# A nanobody interface on Endonuclease V

The target was Endonuclease V from an unclassified Pseudanabaena, a member of an enzyme family that cleaves nucleic acids containing inosine. The site on it combined a strand, the loop leading into that strand, and a helix running into the C-terminal tail.

Target sequence: MIFAVDVDYRSGKAVAAGIVFHDWEAHTPDSTFITQTDQVAEYQPGEFYKREMPIILLLLEKLPQLPKIIVIDGYVYLDRYQKAGLGYHLYNALNAQAAVIGVAKSRFKDIPTEAEVFRSDSHRPLYVTAIGIEESEARDLIKKMHGNHRLPTMLKAVDRLCRDSLLIPNPSL

Starting nanobody (VHH) sequence: QVQLVESGGGLVQAGGSLRLSCAASGFEFRPFLAAWYRQAPGKEREWVAAINLLQGDTKYADSVKGRFTISRDNAKNTVYLQMNSLKPEDTAVYYCYVLTVDRYWGQGTQVTVSA

Computed backbone of the complex, before any changes:
């Protein structure tokens, strides 16, 4: 069981969306989950996880069981010295019981070039970090995901679901 | 080619009922969320109801709870909105929305509720 998540913020609210799939090459989710909260921590540079992690944990509570792998929009490690990012904090909050793969669309300052994953004909890589799974294995998994674009089909789907759930008040679906 | 074809709109007296349909075809990927939105003249488009096409869960805007029912027939690739106890305030263009990996909107169907 693989669970991809995304979080969005608007008007003092946070919305988290998640999709379940079992095949890394899946093009349709098996199930979807949405949650929201009005309790959003104030943004602080360098402490992004304090805003996102609580709503991701709330979203995970909706699952019948803990996923084997969680895919987040962001980083596990912020540099080559393994400075903790959102994915690292999430992994620890789950007592190391689920692997976390971070897939970021924008380069964080000191991310090593080994994290870069080029998909299809894109000139812009994704940045892949991981904990609880080998990082080279995580990069291979993200590269083989369904789709002919920079962003895999399933990660695009969760992004769409997340962005559009702000149009659906009380999106507990 | 993806198509969403809405039907069932029209003119109805207050207290009446209408059933909207949204027939979907041509999707490469199985849809997993459907919703109805509405837009009255000069107002922003607002959400009315949603259904999770995979699990069957439904959700409603407060203004329509107890009066409207969203449903699906996955075999026909069709989503419905049963609208009962209609009020003049329900007058709007109703849009079908379907999510796969991409967003799809119908053309809209007019609902007019007369006093």
């Amino acid at each position: 069981m693989i669970f991809a998540v995304d979080v969005d913020y608007r008007s003092g609210k946070a919305v988290a969306a998640g999709i379940v799939f079992h095949d890394w090459e899946a093009h349709t989710p098996d199930s979807t989950f949405i949650t929201q909260t009005d309790q959003v921590a104030e943004y602080q540079p360098g402490e992004f996880y304090k805003r996102e992690m609580p709503i991701i944990l709330l979203l995970l509570e909706k699952l019948p069981q803990l996923p084997k792998i969680i895919v987040i929009d962001g980083y596990v490690y912020l540099d080559r010295y393994q400075k903790a990012g959102l994915g690292y904090h999430l992994y620890n909050a789950l007592n190391a019981q689920a692997a976390v793969i971070g897939v970021a669309k924008s380069r964080f300052k000191d991310i090593p070039t080994e994290a870069e994953v080029f998909r299809s004909d894109s000139h812009r890589p994704l940045y892949v970090t991981a904990i609880g799974i080998e990082e080279s294995e995580a990069r291979d998994l993200i590269k083989k995901m369904h789709g002919n674009h920079r962003l895999p089909t399933m990660l695009k789907a969760v992004d769409r679901l997340c962005r559009d759930s702000l149009l659906i008040p009380n999106p507990s679906l | 080619q993806v198509q969403l074809v809405e039907s069932g709109g029209g003119l109805v007296q207050a207290g009446g009922s209408l059933r909207l349909s949204c027939a979907a075809s041509g999707f490469e990927f199985r849809p997993f969320l459907a919703a109805w939105y509405r837009q009255a003249p000069g107002k922003e488009r607002e959400w009315v109801a949603a259904i999770n096409l995979l699990q069957g869960d439904t959700k409603y805007a407060d203004s329509v709870k107890g009066r409207f029912t969203i449903s699906r027939d996955n075999a026909k690739n069709t989503v419905y909105l049963q609208m009962n106890s209609l009020k003049p305030e329900d007058t709007a263009v109703y849009y079908c929305y379907v999510l796969t990996v991409d967003r799809y909107w119908g053309q809209g169907t007019q609902v007019t509720v007369s006093a």

Residues are numbered sequentially along each chain, without an antibody scheme, and every substitution was in the binder. Both the structures and the binding outcomes came from computational prediction, and none was measured.

At the start, CDR1 lay against the target loop from H27 to P29, and CDR2 met the target strand at S31 and T32. CDR3 covered the target helix from T153 to D164, while the framework reached the tail. Each variant was compared with its parent, the best design up to that point.

## The strand and its neighboring helix

The first variant was F32W/D57F. Binder F32 sat between target P29 and T32 on one side and A157 and L161 on the other, whereas binder D57 only grazed target L173. The pair was predicted to bind more weakly and was dropped. No reliable pose emerged. Tryptophan may have been too large for that space, but its effect could not be separated from that of D57F.

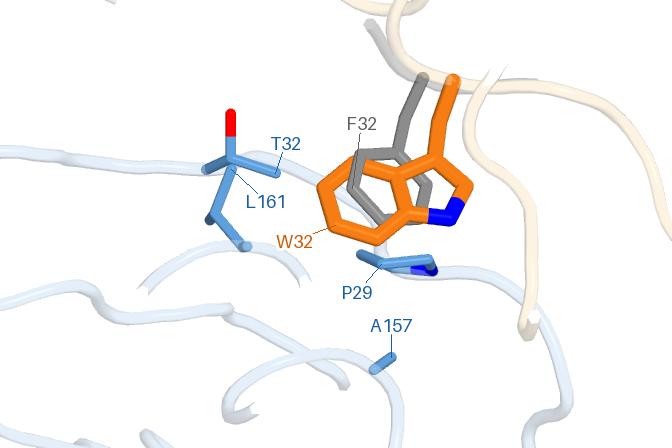
F32W is shown with the old side chain in gray, the new one in orange, and target P29, T32, A157 and L161 in blue. Throughout, dashed lines are the polar contacts of just the one model drawn; the text follows the consensus of the predictions, so the two can differ.

N52R replaced a CDR2 asparagine that hydrogen-bonded to target T32. Predicted binding was far weaker, so N52 stayed. The complex was too uncertain to read contacts from, but a long, charged arginine probably could not reproduce the close bond made by a short amide.

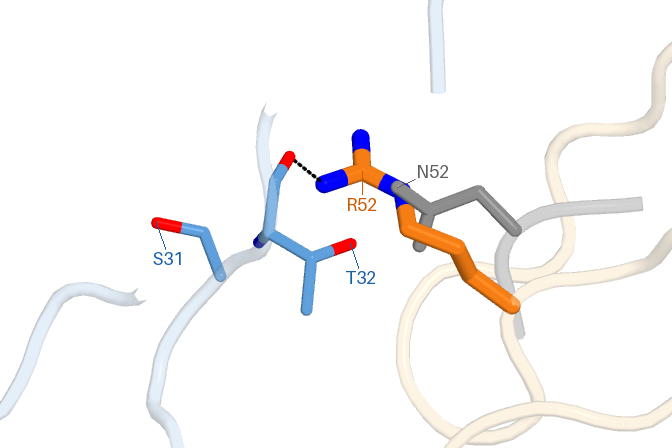
N52R is shown beside target S31 and T32.

L54A shortened a CDR2 leucine that rested on target P29 and S31. This variant was predicted to bind much more weakly and was discarded. The nanobody could not be placed with confidence. A methyl group likely gave up the nonpolar contact that leucine made with the proline ring.

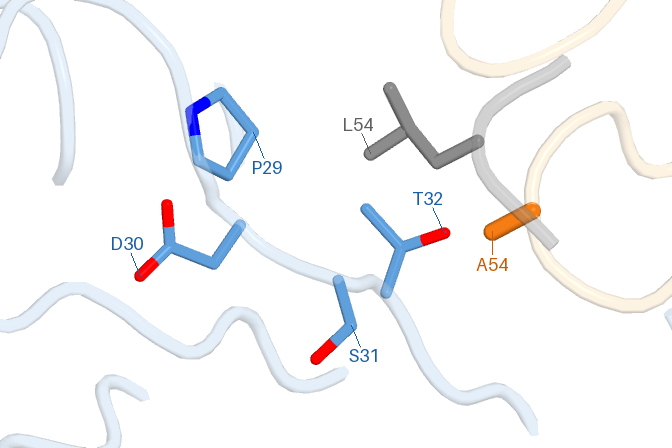
L54A is shown with target P29, D30, S31 and T32.

F32Y/R103W altered two loops. Binder F32 bridged the target's loop, strand and helix, while binder R103 lay against target R160 and formed a salt bridge with target D164. Binding was predicted to be far weaker, and the parent stood. With no dependable pose, either a buried hydroxyl or the loss of the charge pair could have been responsible.

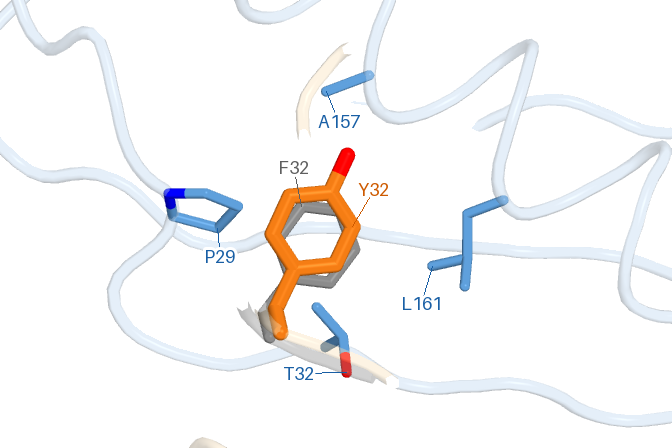
F32Y is shown among target P29, T32, A157 and L161.

Q55T changed a CDR2 glutamine that leaned on target S31 and hydrogen-bonded to the backbone of target T32. The prediction was for much weaker binding, so Q55 was retained. The new contacts were unresolved, but threonine, though polar, was probably too short to reach the same backbone.

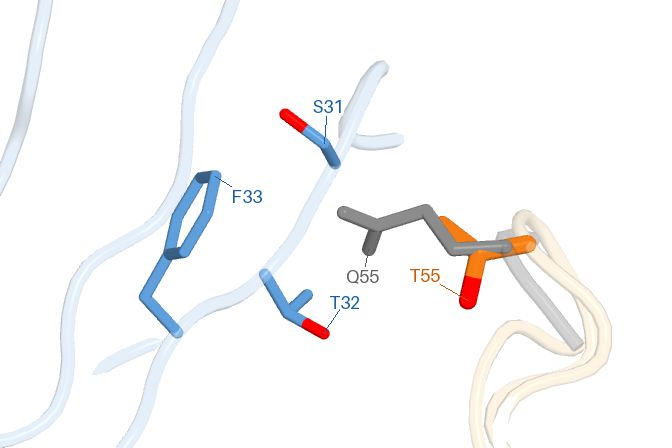
Q55T is shown next to target S31, T32 and F33.

In I51S/L99F, the CDR2 isoleucine had only brushed target L173, and the CDR3 leucine had nestled against target R160 and L161. The variant was predicted to bind far more weakly and was set aside. It gave no trustworthy arrangement. Phenylalanine might have crowded the helix, or serine might have loosened the support beneath CDR2.

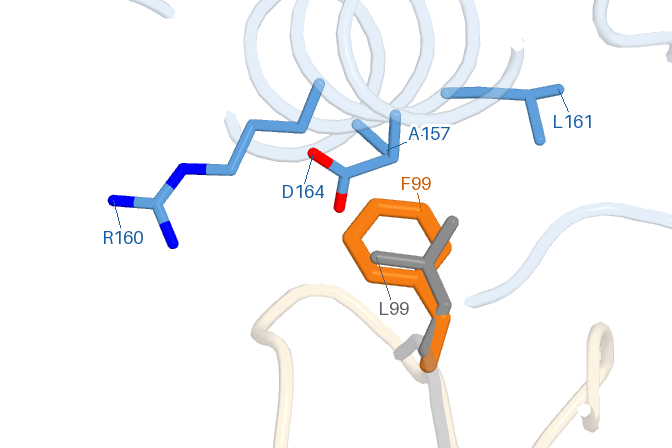
L99F is shown against target A157, R160, L161 and D164.

## The base of CDR2 and the target loop

I51H was a single substitution at the isoleucine that lay just within reach of target L173. Predicted binding was about the same, and the parent was kept. Histidine made no consistent target contact, and binder K59 lost its contact with target N170. Neither of these touches on the tail seemed to contribute much.

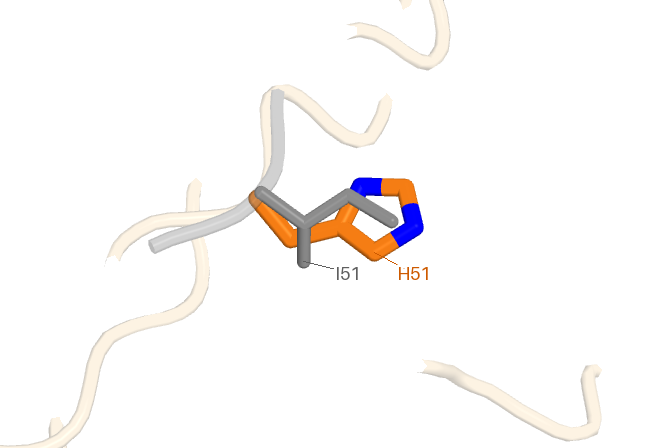
I51H is shown with no target residue near enough to be drawn.

F29Y added a hydroxyl to the CDR1 ring that lay against target H27 and H146. This variant was predicted to bind more tightly and became the parent. Tyrosine kept both histidine contacts, and binder N52 gained a hydrogen bond to the backbone of target T32. A more polar ring may have suited the histidines and let CDR2 settle closer to the strand.

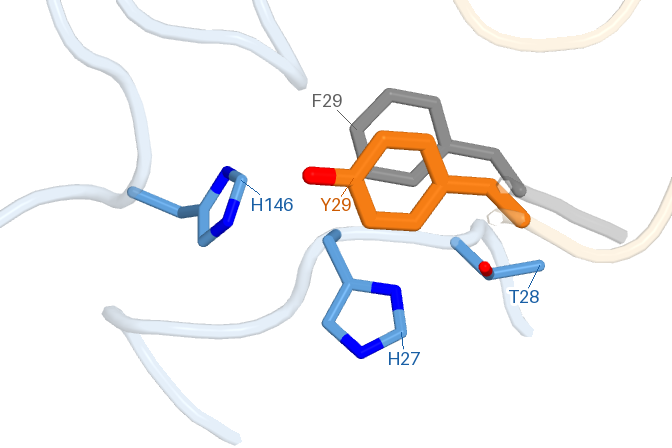
F29Y is shown near target H27, T28 and H146.

R30K exchanged the CDR1 arginine resting on target T28 for another basic residue. It left predicted binding essentially unchanged and was not carried forward. Lysine touched the same threonine, which suggested that either long, flexible side chain could serve.

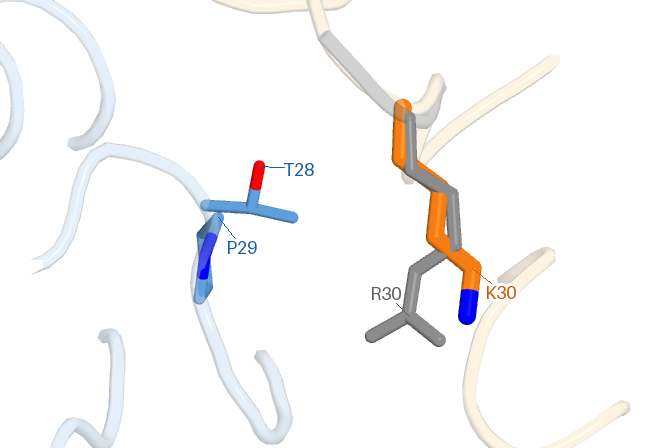
R30K is shown alongside target T28 and P29.

## The nonpolar surface between loop and helix

F32Y/L99V came next. In this parent, binder F32 contacted target P29, T32 and A157, and binder L99 contacted target R160 and L161. The combination was predicted to bind more weakly, so it was dropped. Of those partners, tyrosine kept only P29 and valine only R160. Binder N52 also lost its backbone bond to target T32, binder D102 its salt bridge with target R160, and binder R103 its packing against target D164. The interface appeared to have loosened on both sides, though neither substitution could be blamed alone.

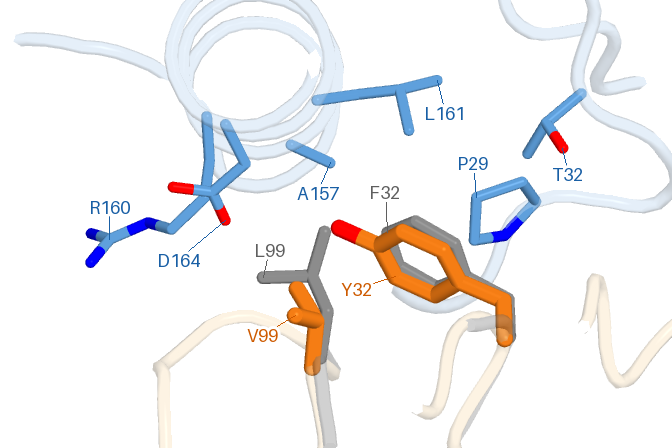
F32Y/L99V is shown with target P29, T32, A157, R160, L161 and D164.

L54V put a shorter, beta-branched residue in place of the leucine covering target P29 and S31. Much weaker binding was predicted, and leucine remained. No convincing pose was found. Taken with L54A, this suggested that the position needed leucine's reach as well as its nonpolar character.

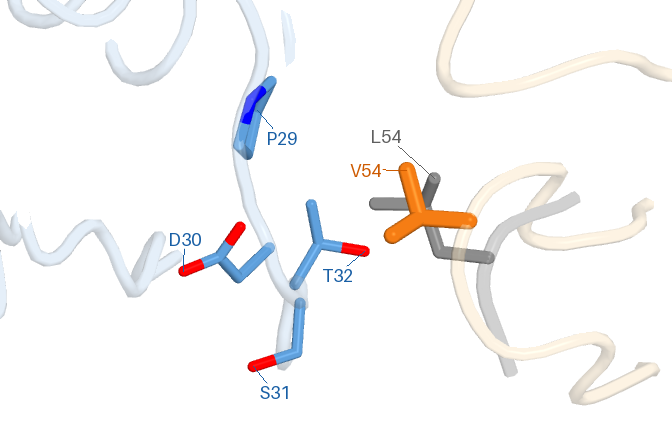
L54V is shown beside target P29, D30, S31 and T32.

F32Y/V101A changed the ring touching target P29, T32 and A157 together with a CDR3 valine. That valine sat on target T153 and hydrogen-bonded through its own backbone to target R160. The variant was predicted to bind far more weakly and was not kept. Its placement was uncertain, though alanine could have left a gap over the helix. Every variant containing F32Y fared poorly, which cast suspicion on the hydroxyl, but each carried a second substitution.

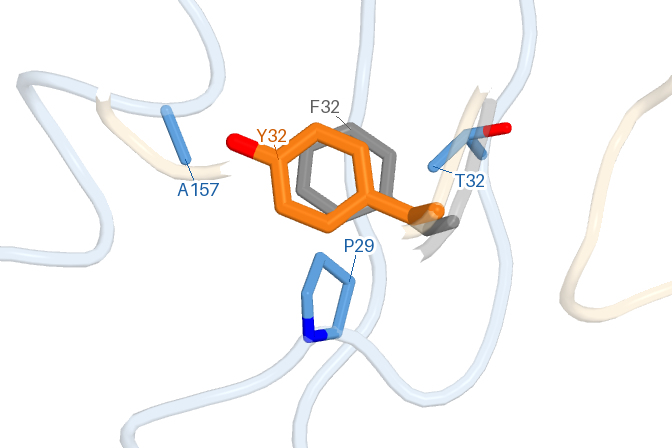
F32Y is shown with target P29, T32 and A157.

## The helix and the start of the tail

L33H replaced a CDR1 leucine that touched target L166. The nanobody was now predicted to bind more tightly, and this variant, carrying F29Y/L33H, became the parent. Histidine lay against target L161 instead. Its flat ring may have fitted better beside the helix, although the exchange of one leucine contact for another did not fully explain the gain.

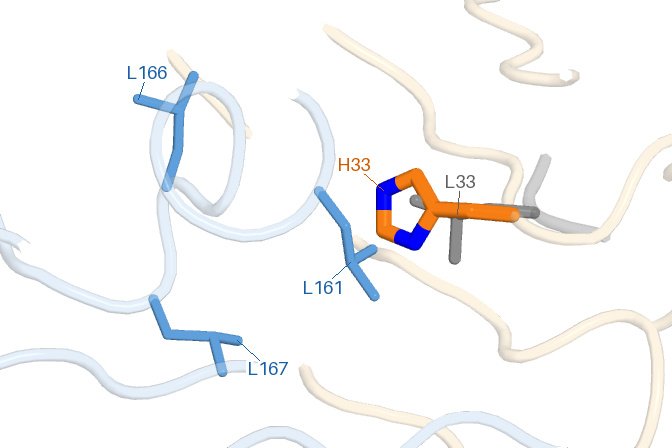
L33H is shown near target L161, L166 and L167.

K59R/T100S involved a CDR2 lysine, which by now rested on target L167, and a CDR3 threonine with no persistent target contact. Predicted binding became tighter, and both substitutions passed into the parent. Arginine lay against target I34 and hydrogen-bonded to target Q36 and the backbone of target S165, while serine found no steady partner. The guanidinium group, which can donate bonds in several directions, plausibly linked the strand to the end of the helix. K59R was never tested alone, however, so the gain belonged to the pair.

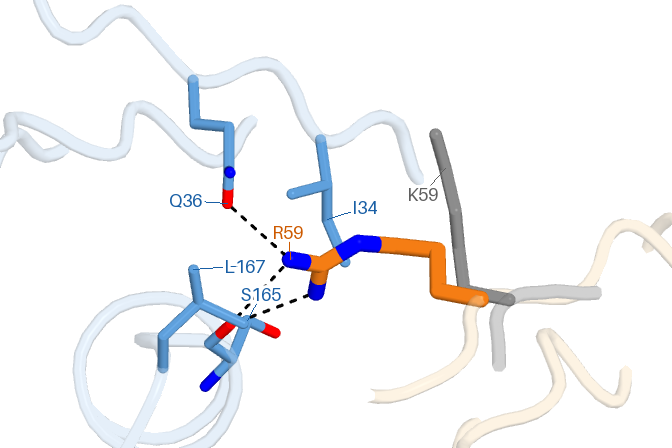
K59R is shown among target I34, Q36, S165 and L167.

R103F removed a CDR3 charge that paired with target D164 but also sat close to the like charge of target R160. The variant was predicted to bind more weakly, so arginine stayed. Phenylalanine still touched R160 but could not form the salt bridge. That target arginine also lost its hydrogen bond to the backbone of binder V101 and its salt bridge with binder D102. Binder Y29 gained packing and a hydrogen bond with target H146, but the polar network on the helix apparently outweighed both this and any relief from repulsion.

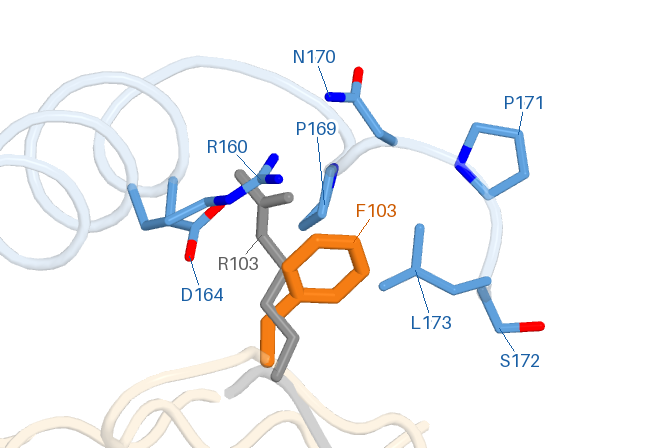
R103F is shown with target R160, D164 and the tail from P169 to L173.

L99D introduced an acid where the CDR3 leucine lay across target R160 and L161. Weaker binding was predicted, and the parent was retained. Aspartate touched target R160 and formed a salt bridge with it, but no longer contacted target L161. Binder D102 lost its own bridge to that arginine, and binder Y97 its packing against target D164. The new charge pair seemed merely to displace an existing one, at the cost of nonpolar contact.

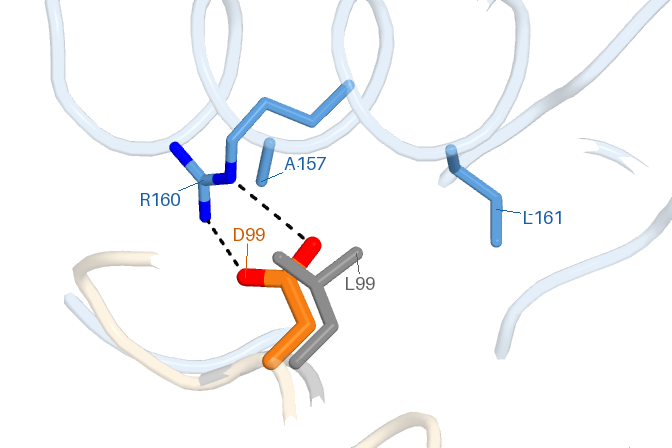
L99D is shown against target A157, R160 and L161.

## The interface as a whole

The best design carried F29Y/L33H/K59R/T100S and was predicted to bind far more tightly than the starting nanobody. Confidence in its modelled interface was moderate.

Final sequence: QVQLVESGGGLVQAGGSLRLSCAASGFEYRPFHAAWYRQAPGKEREWVAAINLLQGDTRYADSVKGRFTISRDNAKNTVYLQMNSLKPEDTAVYYCYVLSVDRYWGQGTQVTVSA

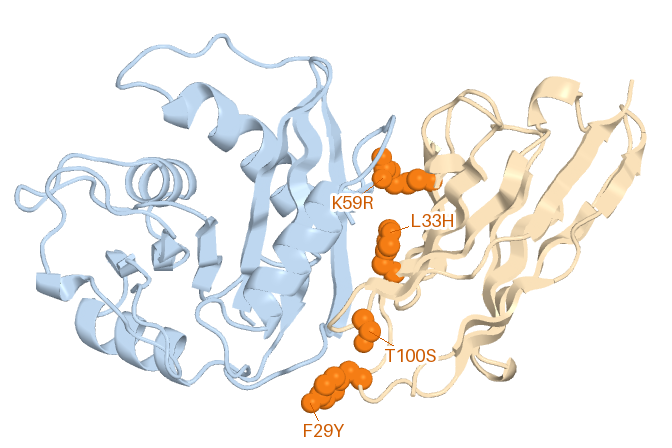
The whole final complex is shown with the target in pale blue, the binder in pale orange, and side chains that differ from the start as orange spheres.

Along the target's loop and strand, the predictions favored a binder with tyrosine at 29, leucine at 54, and the amides N52 and Q55 bonding to target T32. Over the helix, they favored histidine at 33 and leucine at 99 against target L161, with binder D102 and R103 matching the charges of target R160 and D164. They also favored keeping binder F32 and V101 and placing arginine at 59, although that evidence came only from paired substitutions.

Binder positions 30 and 51 tolerated lysine and histidine, respectively, without predicted benefit. The predictions argued against shortening residues 54 or 55, placing arginine at 52, putting an acid at 99, or trading the charge at 103 for an aromatic ring. With less certainty, they also argued against enlarging the ring at 32 or making it more polar.